Mutational analysis of a nanobody designed against a UPF0102 protein

The starting design was a 114-residue nanobody (VHH) modelled against the UPF0102 protein COU86_00570 from Candidatus Roizmanbacteria, sitting across a helical face and a nearby loop. All structures and outcomes here come from computation, and no affinity was measured.

Target sequence: MGKNNLVTGKIGENLSASYLIDHGFEIINRNFYSRWGEIDLIAKKDNKVYFFEVKTRIGTDKGQPYEAVNYYKLIGLKRAINYYLLKNKLNDCKLSLEIISVELNSDKSLKKLKIYQGPEMR

Starting nanobody: QVQLQESGGGLVQAGGSLRLSCAASGSVSSIDMMGWYRQAPGKQREFVAISIGEETVYAGSVKGRFTISRDNAKNTVYLQMNSLEPEDTAVYYCNVLIGTRKYWGQGTQVTVSA

In silico complex, binder last:
């Protein structure tokens, strides 16, 4: 992976974590790894568990933020989420998968941060 | 447990400069993000500048006028504010993100007179 992609990802994840805390979320895990994939941020709010995929972009992007999460990545995420829920005994909690889009200008000033509802979880 | 101590605020004429500092103490061995937010009278708190590792991110309204810097040996973050305008008048808050937790300072007043 290129050095700029890793740095850009770190910026987006920390901005997202900070944003979530400021909006009443309790972050309970970051960068949860499993054999099915990684979950970027896991948080609680109002007795609901949220799973966040963070997408960070610099400059103009022609795709929609939620369109950047490909179908096979979503399958992996669902499996990783189920594993997390079992491991932490959270199987009976309400849950949501969401996408945080972080857009930076080319000078790295923050352009936009938005949260989008992801696919429904059963 | 983390304590933040801000300093450097005050009254300055438009066009002037101030340097804010914020020292973090306590359990500060792994700081993910340090930064500055501000809140003007009657407005919501807004992002000003942050430092993440060796990278910096600025609000558009301060880009080019404000510079954030960091002294990792002292766990201290600085905000150099140049070309100050009356619209920069606000309480400036230092904050740090460590893992899953954020900590806030009590704020320092910056007042820019015409």
């Amino acid at each position: 992976m290129g050095k700029n992609n890793l740095v850009t990802g770190k910026i987006g994840e920390n901005l997202s974590a900070s944003y979530l805390i400021d909006h009443g979320f309790e972050i309970i895990n970051r960068n949860f790894y499993s054999r099915w994939g990684e979950i970027d941020l896991i948080a609680k709010k109002d007795n609901k568990v949220y799973f966040f995929e963070v997408k960070t972009r610099i400059g103009t992007d022609k795709g929609q933020p939620y369109e950047a999460v490909n179908y096979y990545k979503l399958i992996g995420l669902k499996r990783a989420i189920n594993y997390y829920l079992l491991k932490n005994k959270l199987n009976d909690c309400k849950l949501s998968l969401e996408i945080i889009s972080v857009e930076l200008n080319s000078d790295k000033s923050l352009k936009k941060l938005k949260i989008y509802q992801g696919p429904e979880m059963r | 447990q983390v304590q933040l101590q801000e300093s450097g605020g005050g009254l300055v004429q438009a066009g002037g400069s101030l340097r804010l500092s914020c020292a973090a103490s306590g359990s500060v061995s792994s700081i993910d993000m340090m930064g500055w937010y501000r809140q003007a009278p009657g407005k919501q708190r807004e992002f000003v500048a942050i430092s993440i590792g060796e990278e910096t991110v600025y609000a558009g309204s301060v880009k080019g006028r404000f510079t954030i810097s960091r002294d990792n040996a002292k766990n201290t973050v600085y905000l150099q504010m140049n070309s100050l305008e009356p619209e920069d008048t606000a309480v400036y808050y230092c904050n740090v993100l460590i893992g899953t937790r954020k900590y806030w300072g009590q704020g320092t007043q910056v007042t820019v007179s015409a």

Residues are numbered sequentially along each chain, without an antibody numbering scheme. The nanobody's CDR1 and CDR2 lay against target helix residues Val7, Ile11, Asn14 and Leu15, while CDR2 and the framework met the target loop from Asp107 to Leu110. CDR3 reached further along the helix, to Asp22, and across to target strand residues Ile27 and Arg30. Each round mutated the parent sequence, meaning the best nanobody so far, and was compared with it.

Round 1 introduced Gly99→Asn in CDR3, where the glycine backbone hydrogen-bonded to target Arg30. The variant was a poorer predicted binder. Asn99 kept that bond, and binder Glu55 and Val57 gained packing on target Lys108. However, binder Tyr37 lost its hydrogen bond to target Ser18, and binder Val57 and Tyr58 lost contact with target Leu110. These distant losses may account for the decline, though their link to the mutation was unclear.

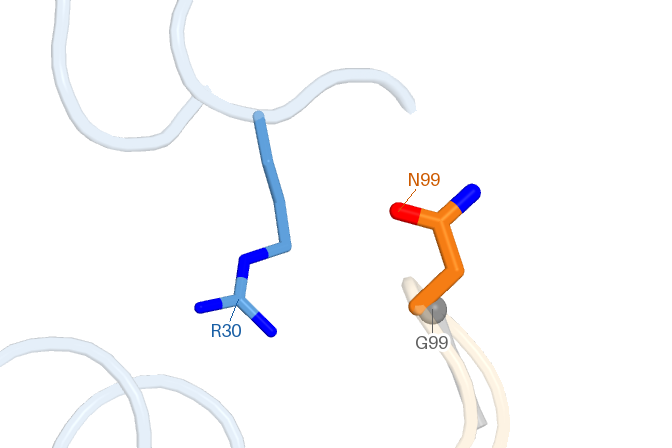
Gly99→Asn beside target Arg30, with the old side chain in gray, the new one in orange and target residues in blue. Throughout, dashed lines are the polar contacts of just the one model drawn; the discussion ignores those that don't recur across predictions.

Round 2 tested Leu97→Asn, at a CDR3 residue that packed against target Asn14. This was expected to be a much weaker binder, and no reliable pose emerged. The polar amide probably could not replace leucine's close, nonpolar fit against the helix.

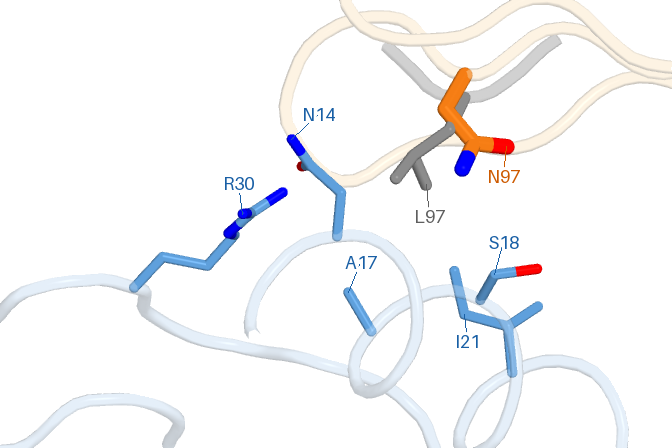
Leu97→Asn laid onto the parent pose, near target Asn14, Ala17, Ser18, Ile21 and Arg30.

In round 3, Met33→Arg replaced a CDR1 side chain that also rested on target Asn14. The result was a far poorer predicted binder with no dependable placement. Arginine is long and charged, and may have been hard to accommodate against the helix.

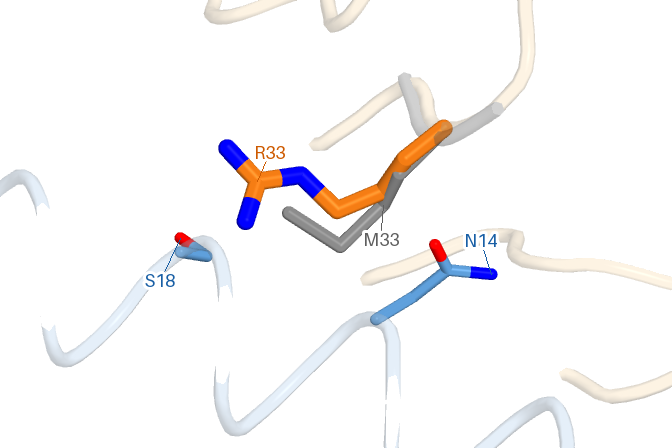
Met33→Arg laid onto the parent pose, near target Asn14 and Ser18.

Round 4 made Ile52→Thr in CDR2, where isoleucine packed on target Ile11 and Asn14. The variant was expected to be a stronger binder and became the parent sequence. Thr52 retained only the Ile11 contact, but binder Ile50 and Val57 now also reached Ile11, and Val57 met target Leu104. This hydrophobic repacking by neighbors may have supplied the gain in this background.

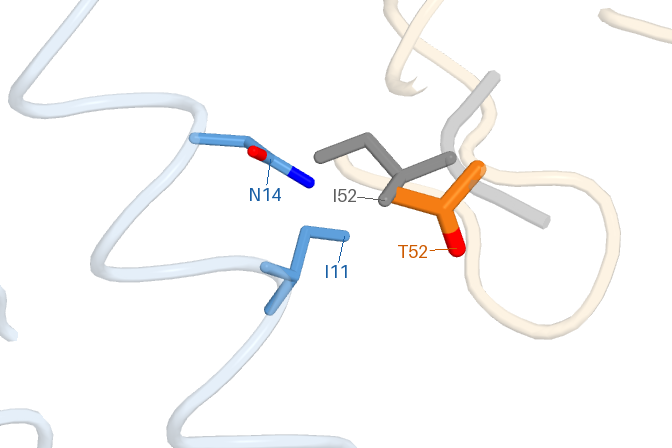
Ile52→Thr with target Ile11 and Asn14.

Round 5 examined Gly53→Asp, at a CDR2 position with no consistent target contact. It gave a poorer predicted binder. Asp53 made no lasting contact either. Binder Glu55 gained packing and a hydrogen bond at target Thr8, while binder Tyr58 lost a backbone hydrogen bond to target Lys108. Glycine may permit a loop shape that aspartate disfavors.

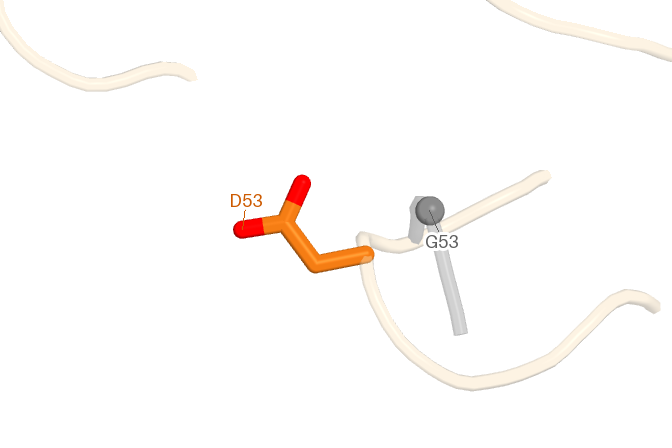
Gly53→Asp, with no target residue close enough to draw.

Round 6 applied Lys102→Thr in CDR3. The lysine had hydrogen-bonded to target Ser18, packed on Ser18 and Ile21, and formed a salt bridge with Asp22. A much weaker binder was expected, and the complex could not be modelled with confidence. Threonine presumably lacked both the reach and the positive charge for these interactions.

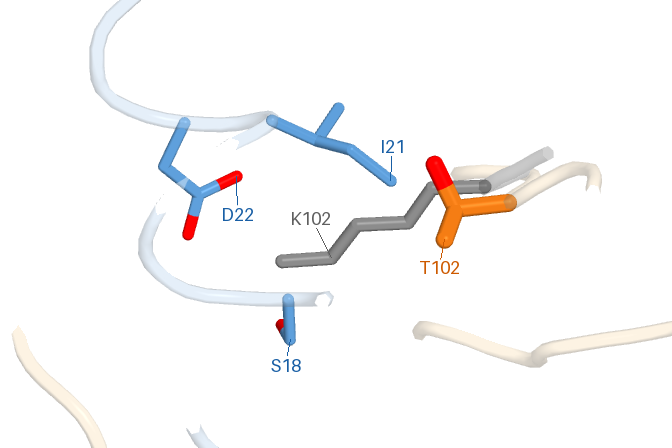
Lys102→Thr laid onto the parent pose, near target Ser18, Ile21 and Asp22.

Round 7 returned to Gly99→Asn, now alongside Thr52, again at the backbone contact with target Arg30. This time the variant was a comparable predicted binder, and the parent sequence was kept. The Arg30 bond persisted and binder Asp32 gained a salt bridge to that arginine, perhaps offsetting the loss of binder Tyr58's backbone bond to target Lys108.

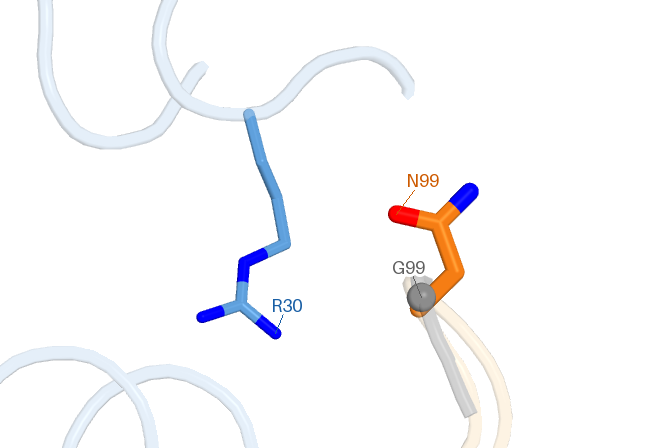
Gly99→Asn beside target Arg30.

Round 8 combined Asp32→Leu + Glu55→Asn + Leu97→Asp. In the parent sequence, Asp32 in CDR1 grazed target Asn14 and Arg30, Glu55 in CDR2 packed on target Val7 and formed a salt bridge with target Lys108, and Leu97 rested on target Asn14. The combination was a far poorer predicted binder and yielded no trustworthy pose. Losing Leu97 was a plausible cause given round 2, as was removing the salt bridge, but the effects could not be separated.

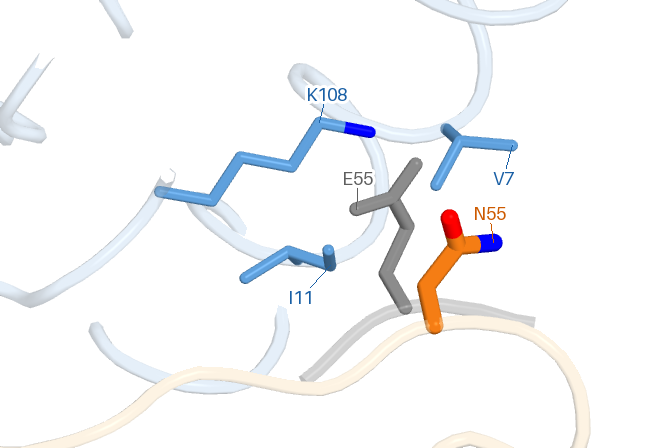
Glu55→Asn with target Val7, Ile11 and Lys108.

Round 9 tried Leu97→Ile, exchanging the leucine on target Asn14 for its isomer. The variant was expected to be a much weaker binder. Ile97 packed on target Ser18 instead of Asn14. Hydrophobicity alone thus appeared insufficient: isoleucine branches closer to the backbone, and the site probably required leucine's shape.

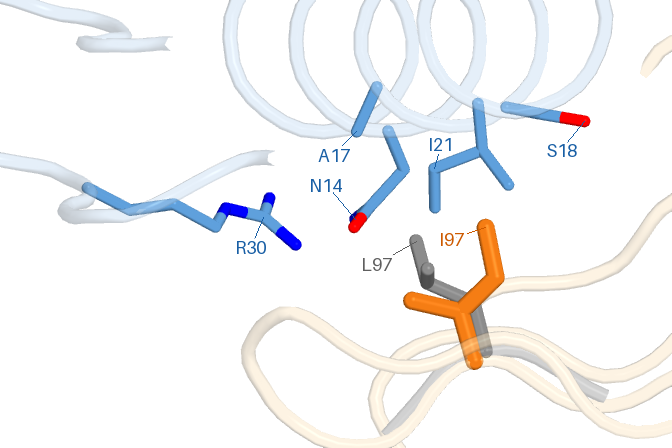
Leu97→Ile among target Asn14, Ala17, Ser18, Ile21 and Arg30.

In round 10, Ser29→Leu altered a CDR1 residue that had no regular contact with the target. The variant was expected to be about as strong a binder as the parent sequence and was not adopted. Leu29 also stayed clear of the target, so its added nonpolar surface apparently went unused.

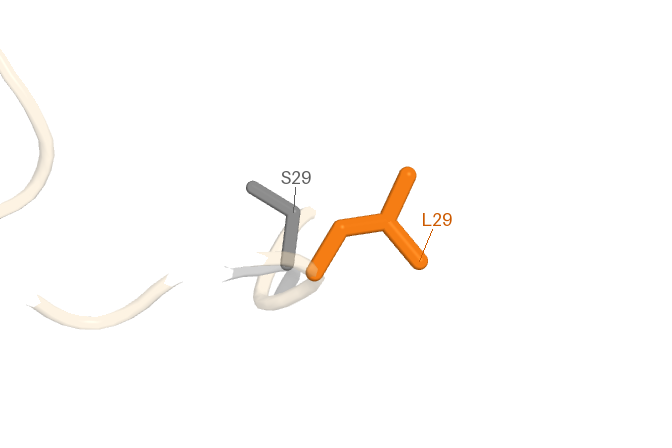
Ser29→Leu, with no target residue within drawing range.

Round 11 made Ile31→Ser, at another CDR1 position without a persistent target contact. An essentially equivalent predicted binder resulted, and the parent sequence stood. Ser31 formed no stable contact, which suggested that side-chain size mattered little here.

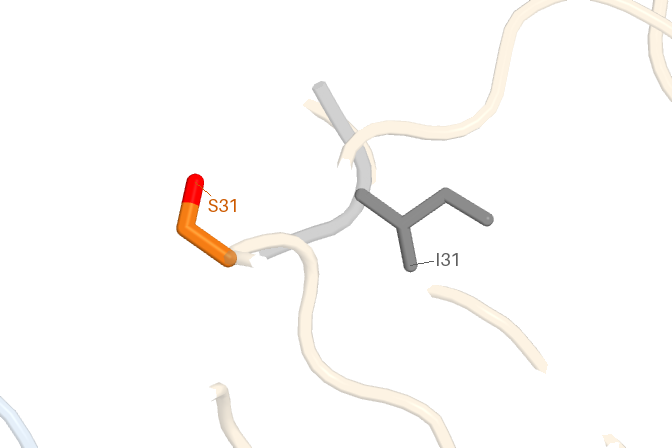
Ile31→Ser, with the old binder laid onto the new pose and no target residue near enough to show.

Round 12 tested Lys102→Ile, replacing the lysine that engaged target Ser18, Ile21 and Asp22. This was a much poorer predicted binder, with no credible pose. Isoleucine offers nonpolar packing but no side-chain hydrogen bond or charge. Together with the threonine result, this pointed to a need for lysine's length and charged tip.

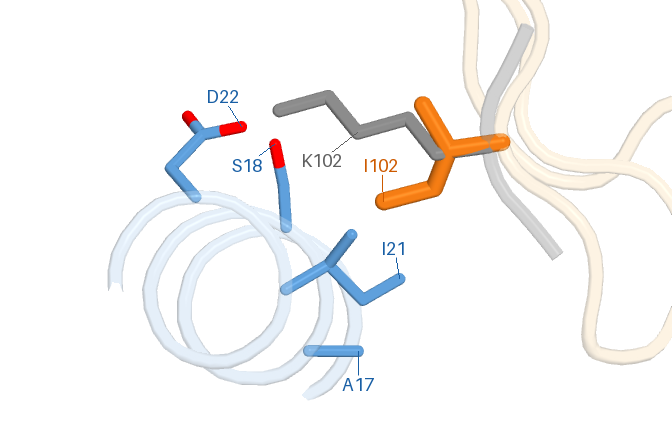
Lys102→Ile laid onto the parent pose, near target Ala17, Ser18, Ile21 and Asp22.

Round 13 introduced Tyr58→Ile in CDR2, where the tyrosine's backbone hydrogen-bonded to the backbones of target Lys108 and Leu110. The variant was neither a better nor a poorer predicted binder and was set aside. Ile58 kept the Leu110 bond, lost the Lys108 bond and packed on target Ser109. Because the pairing used main-chain atoms, the aromatic ring was probably dispensable.

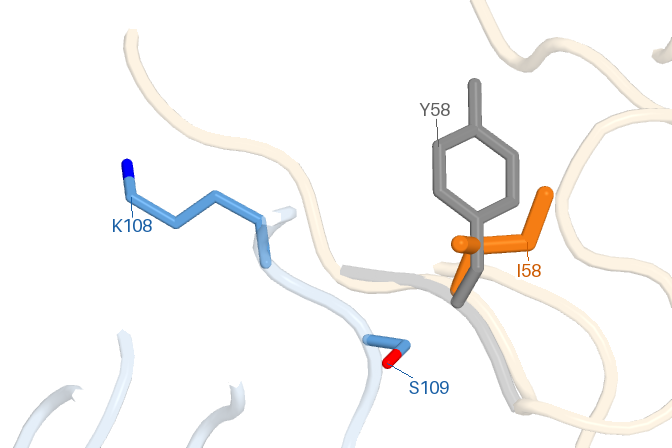
Tyr58→Ile with target Lys108 and Ser109.

Round 14 combined Met33→Ser + Thr52→Tyr + Val57→Met. Met33 had packed on target Asn14, Thr52 on target Ile11, and Val57 in CDR2 on target Ile11, Leu15, Leu104 and Leu110. The result was expected to be a similarly strong binder and was not carried forward. Ser33 only brushed Asn14, Tyr52 spread over target Lys10, Ile11 and Asn14, and Met57 retained Ile11 and Leu104. Binder Ile50, Tyr58 and Lys63 lost contacts with target Ile11, Lys108 and Asp107, respectively. The tyrosine's broader coverage may have balanced the losses, although no mutation was isolated.

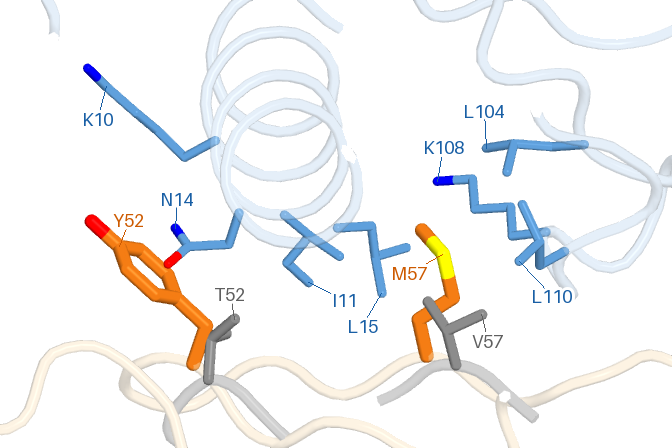
Val57→Met + Thr52→Tyr with target Lys10, Ile11, Asn14, Leu15, Leu104, Lys108 and Leu110.

Round 15 tested Thr52→Gln at the threonine resting on target Ile11. It produced a comparable predicted binder, leaving the parent sequence in place. Gln52 packed on target Lys10 and Ile11 and hydrogen-bonded to Asn14, while binder Ile50 lost target Leu15. The position seemed to accept varied side chains, with local gains offset nearby.

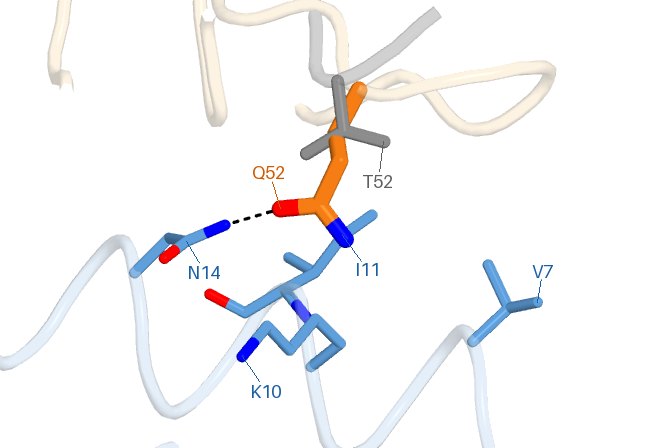
Thr52→Gln with target Val7, Lys10, Ile11 and Asn14.

In round 16, Tyr58→Arg changed the residue whose backbone paired with target Lys108 and Leu110. A stronger binder was expected, and the variant became the parent sequence. Arg58 kept only the backbone bond to Leu110 and added no contact, so the modelled contacts did not explain the improvement.

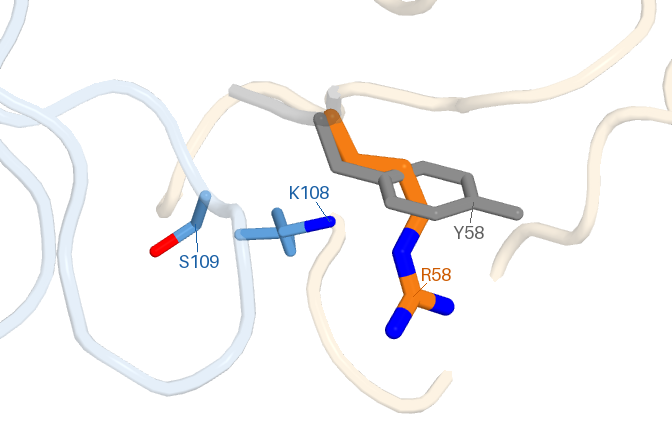
Tyr58→Arg with target Lys108 and Ser109.

Round 17 combined Ile31→Ser + Thr52→Ile + Gly99→Asn. Ile31 had no consistent contact, Thr52 packed on target Ile11, and the Gly99 backbone bonded to target Arg30. The variant was a better predicted binder and was adopted. Ser31 remained uninvolved, Ile52 packed on target Asn14, and Asn99 kept the Arg30 bond. Binder Met33 and Phe47 gained packing on target Leu15, whereas binder Ile50 and Val57 lost it, and Ile50 also left target Ile11. None of these mutations had helped alone where tested, and one reversed round 4, so the benefit probably depended on their combination or on the Arg58 background.

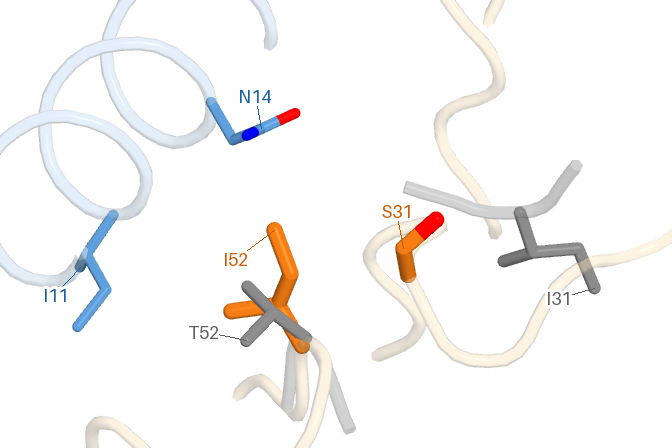
Thr52→Ile + Ile31→Ser with target Ile11 and Asn14.

The round 17 variant was the best design overall. It differed from the start by Ile31→Ser + Tyr58→Arg + Gly99→Asn, had a confidently modelled interface, and was expected to be a much stronger binder than the starting nanobody.

Final nanobody: QVQLQESGGGLVQAGGSLRLSCAASGSVSSSDMMGWYRQAPGKQREFVAISIGEETVRAGSVKGRFTISRDNAKNTVYLQMNSLEPEDTAVYYCNVLINTRKYWGQGTQVTVSA

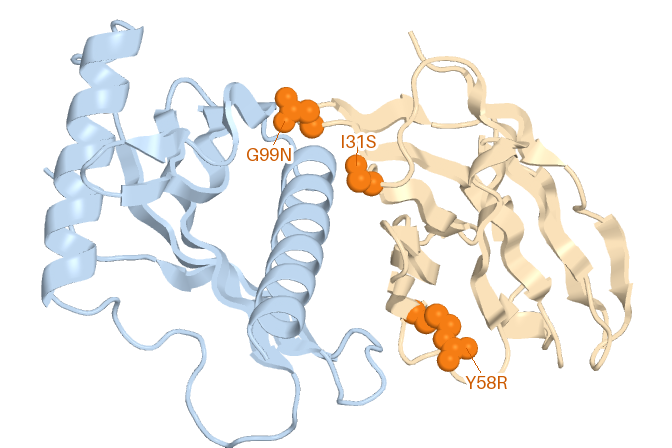
The final complex, with the target in pale blue, the binder in pale orange and side chains that differ from the start as orange spheres.

For this target, the predictions most clearly favored two CDR3 residues: leucine at binder position 97, fitted against target Asn14, and lysine at 102, spanning target Ser18, Ile21 and Asp22. Around them, the best model used nonpolar binder residues Met33, Phe47, Ile52 and Val57 to cover target Asn14, Leu15 and Leu110, and binder Thr100 to pack on target Ile27 and Arg30. It also paired binder Tyr37 with target Ser18, and binder Glu55 and Lys63 with the oppositely charged target Lys108 and Asp107, although these pairings were not tested in isolation. Binder positions 58 and 99 bonded to target Leu110 and Arg30 through the backbone; arginine was favored at 58, while the value of asparagine at 99 depended on context. Binder positions 29, 31 and 52 tolerated variation. The predictions disfavored polar residues or isoleucine at 97, short uncharged residues at 102, arginine at 33 and aspartate at 53.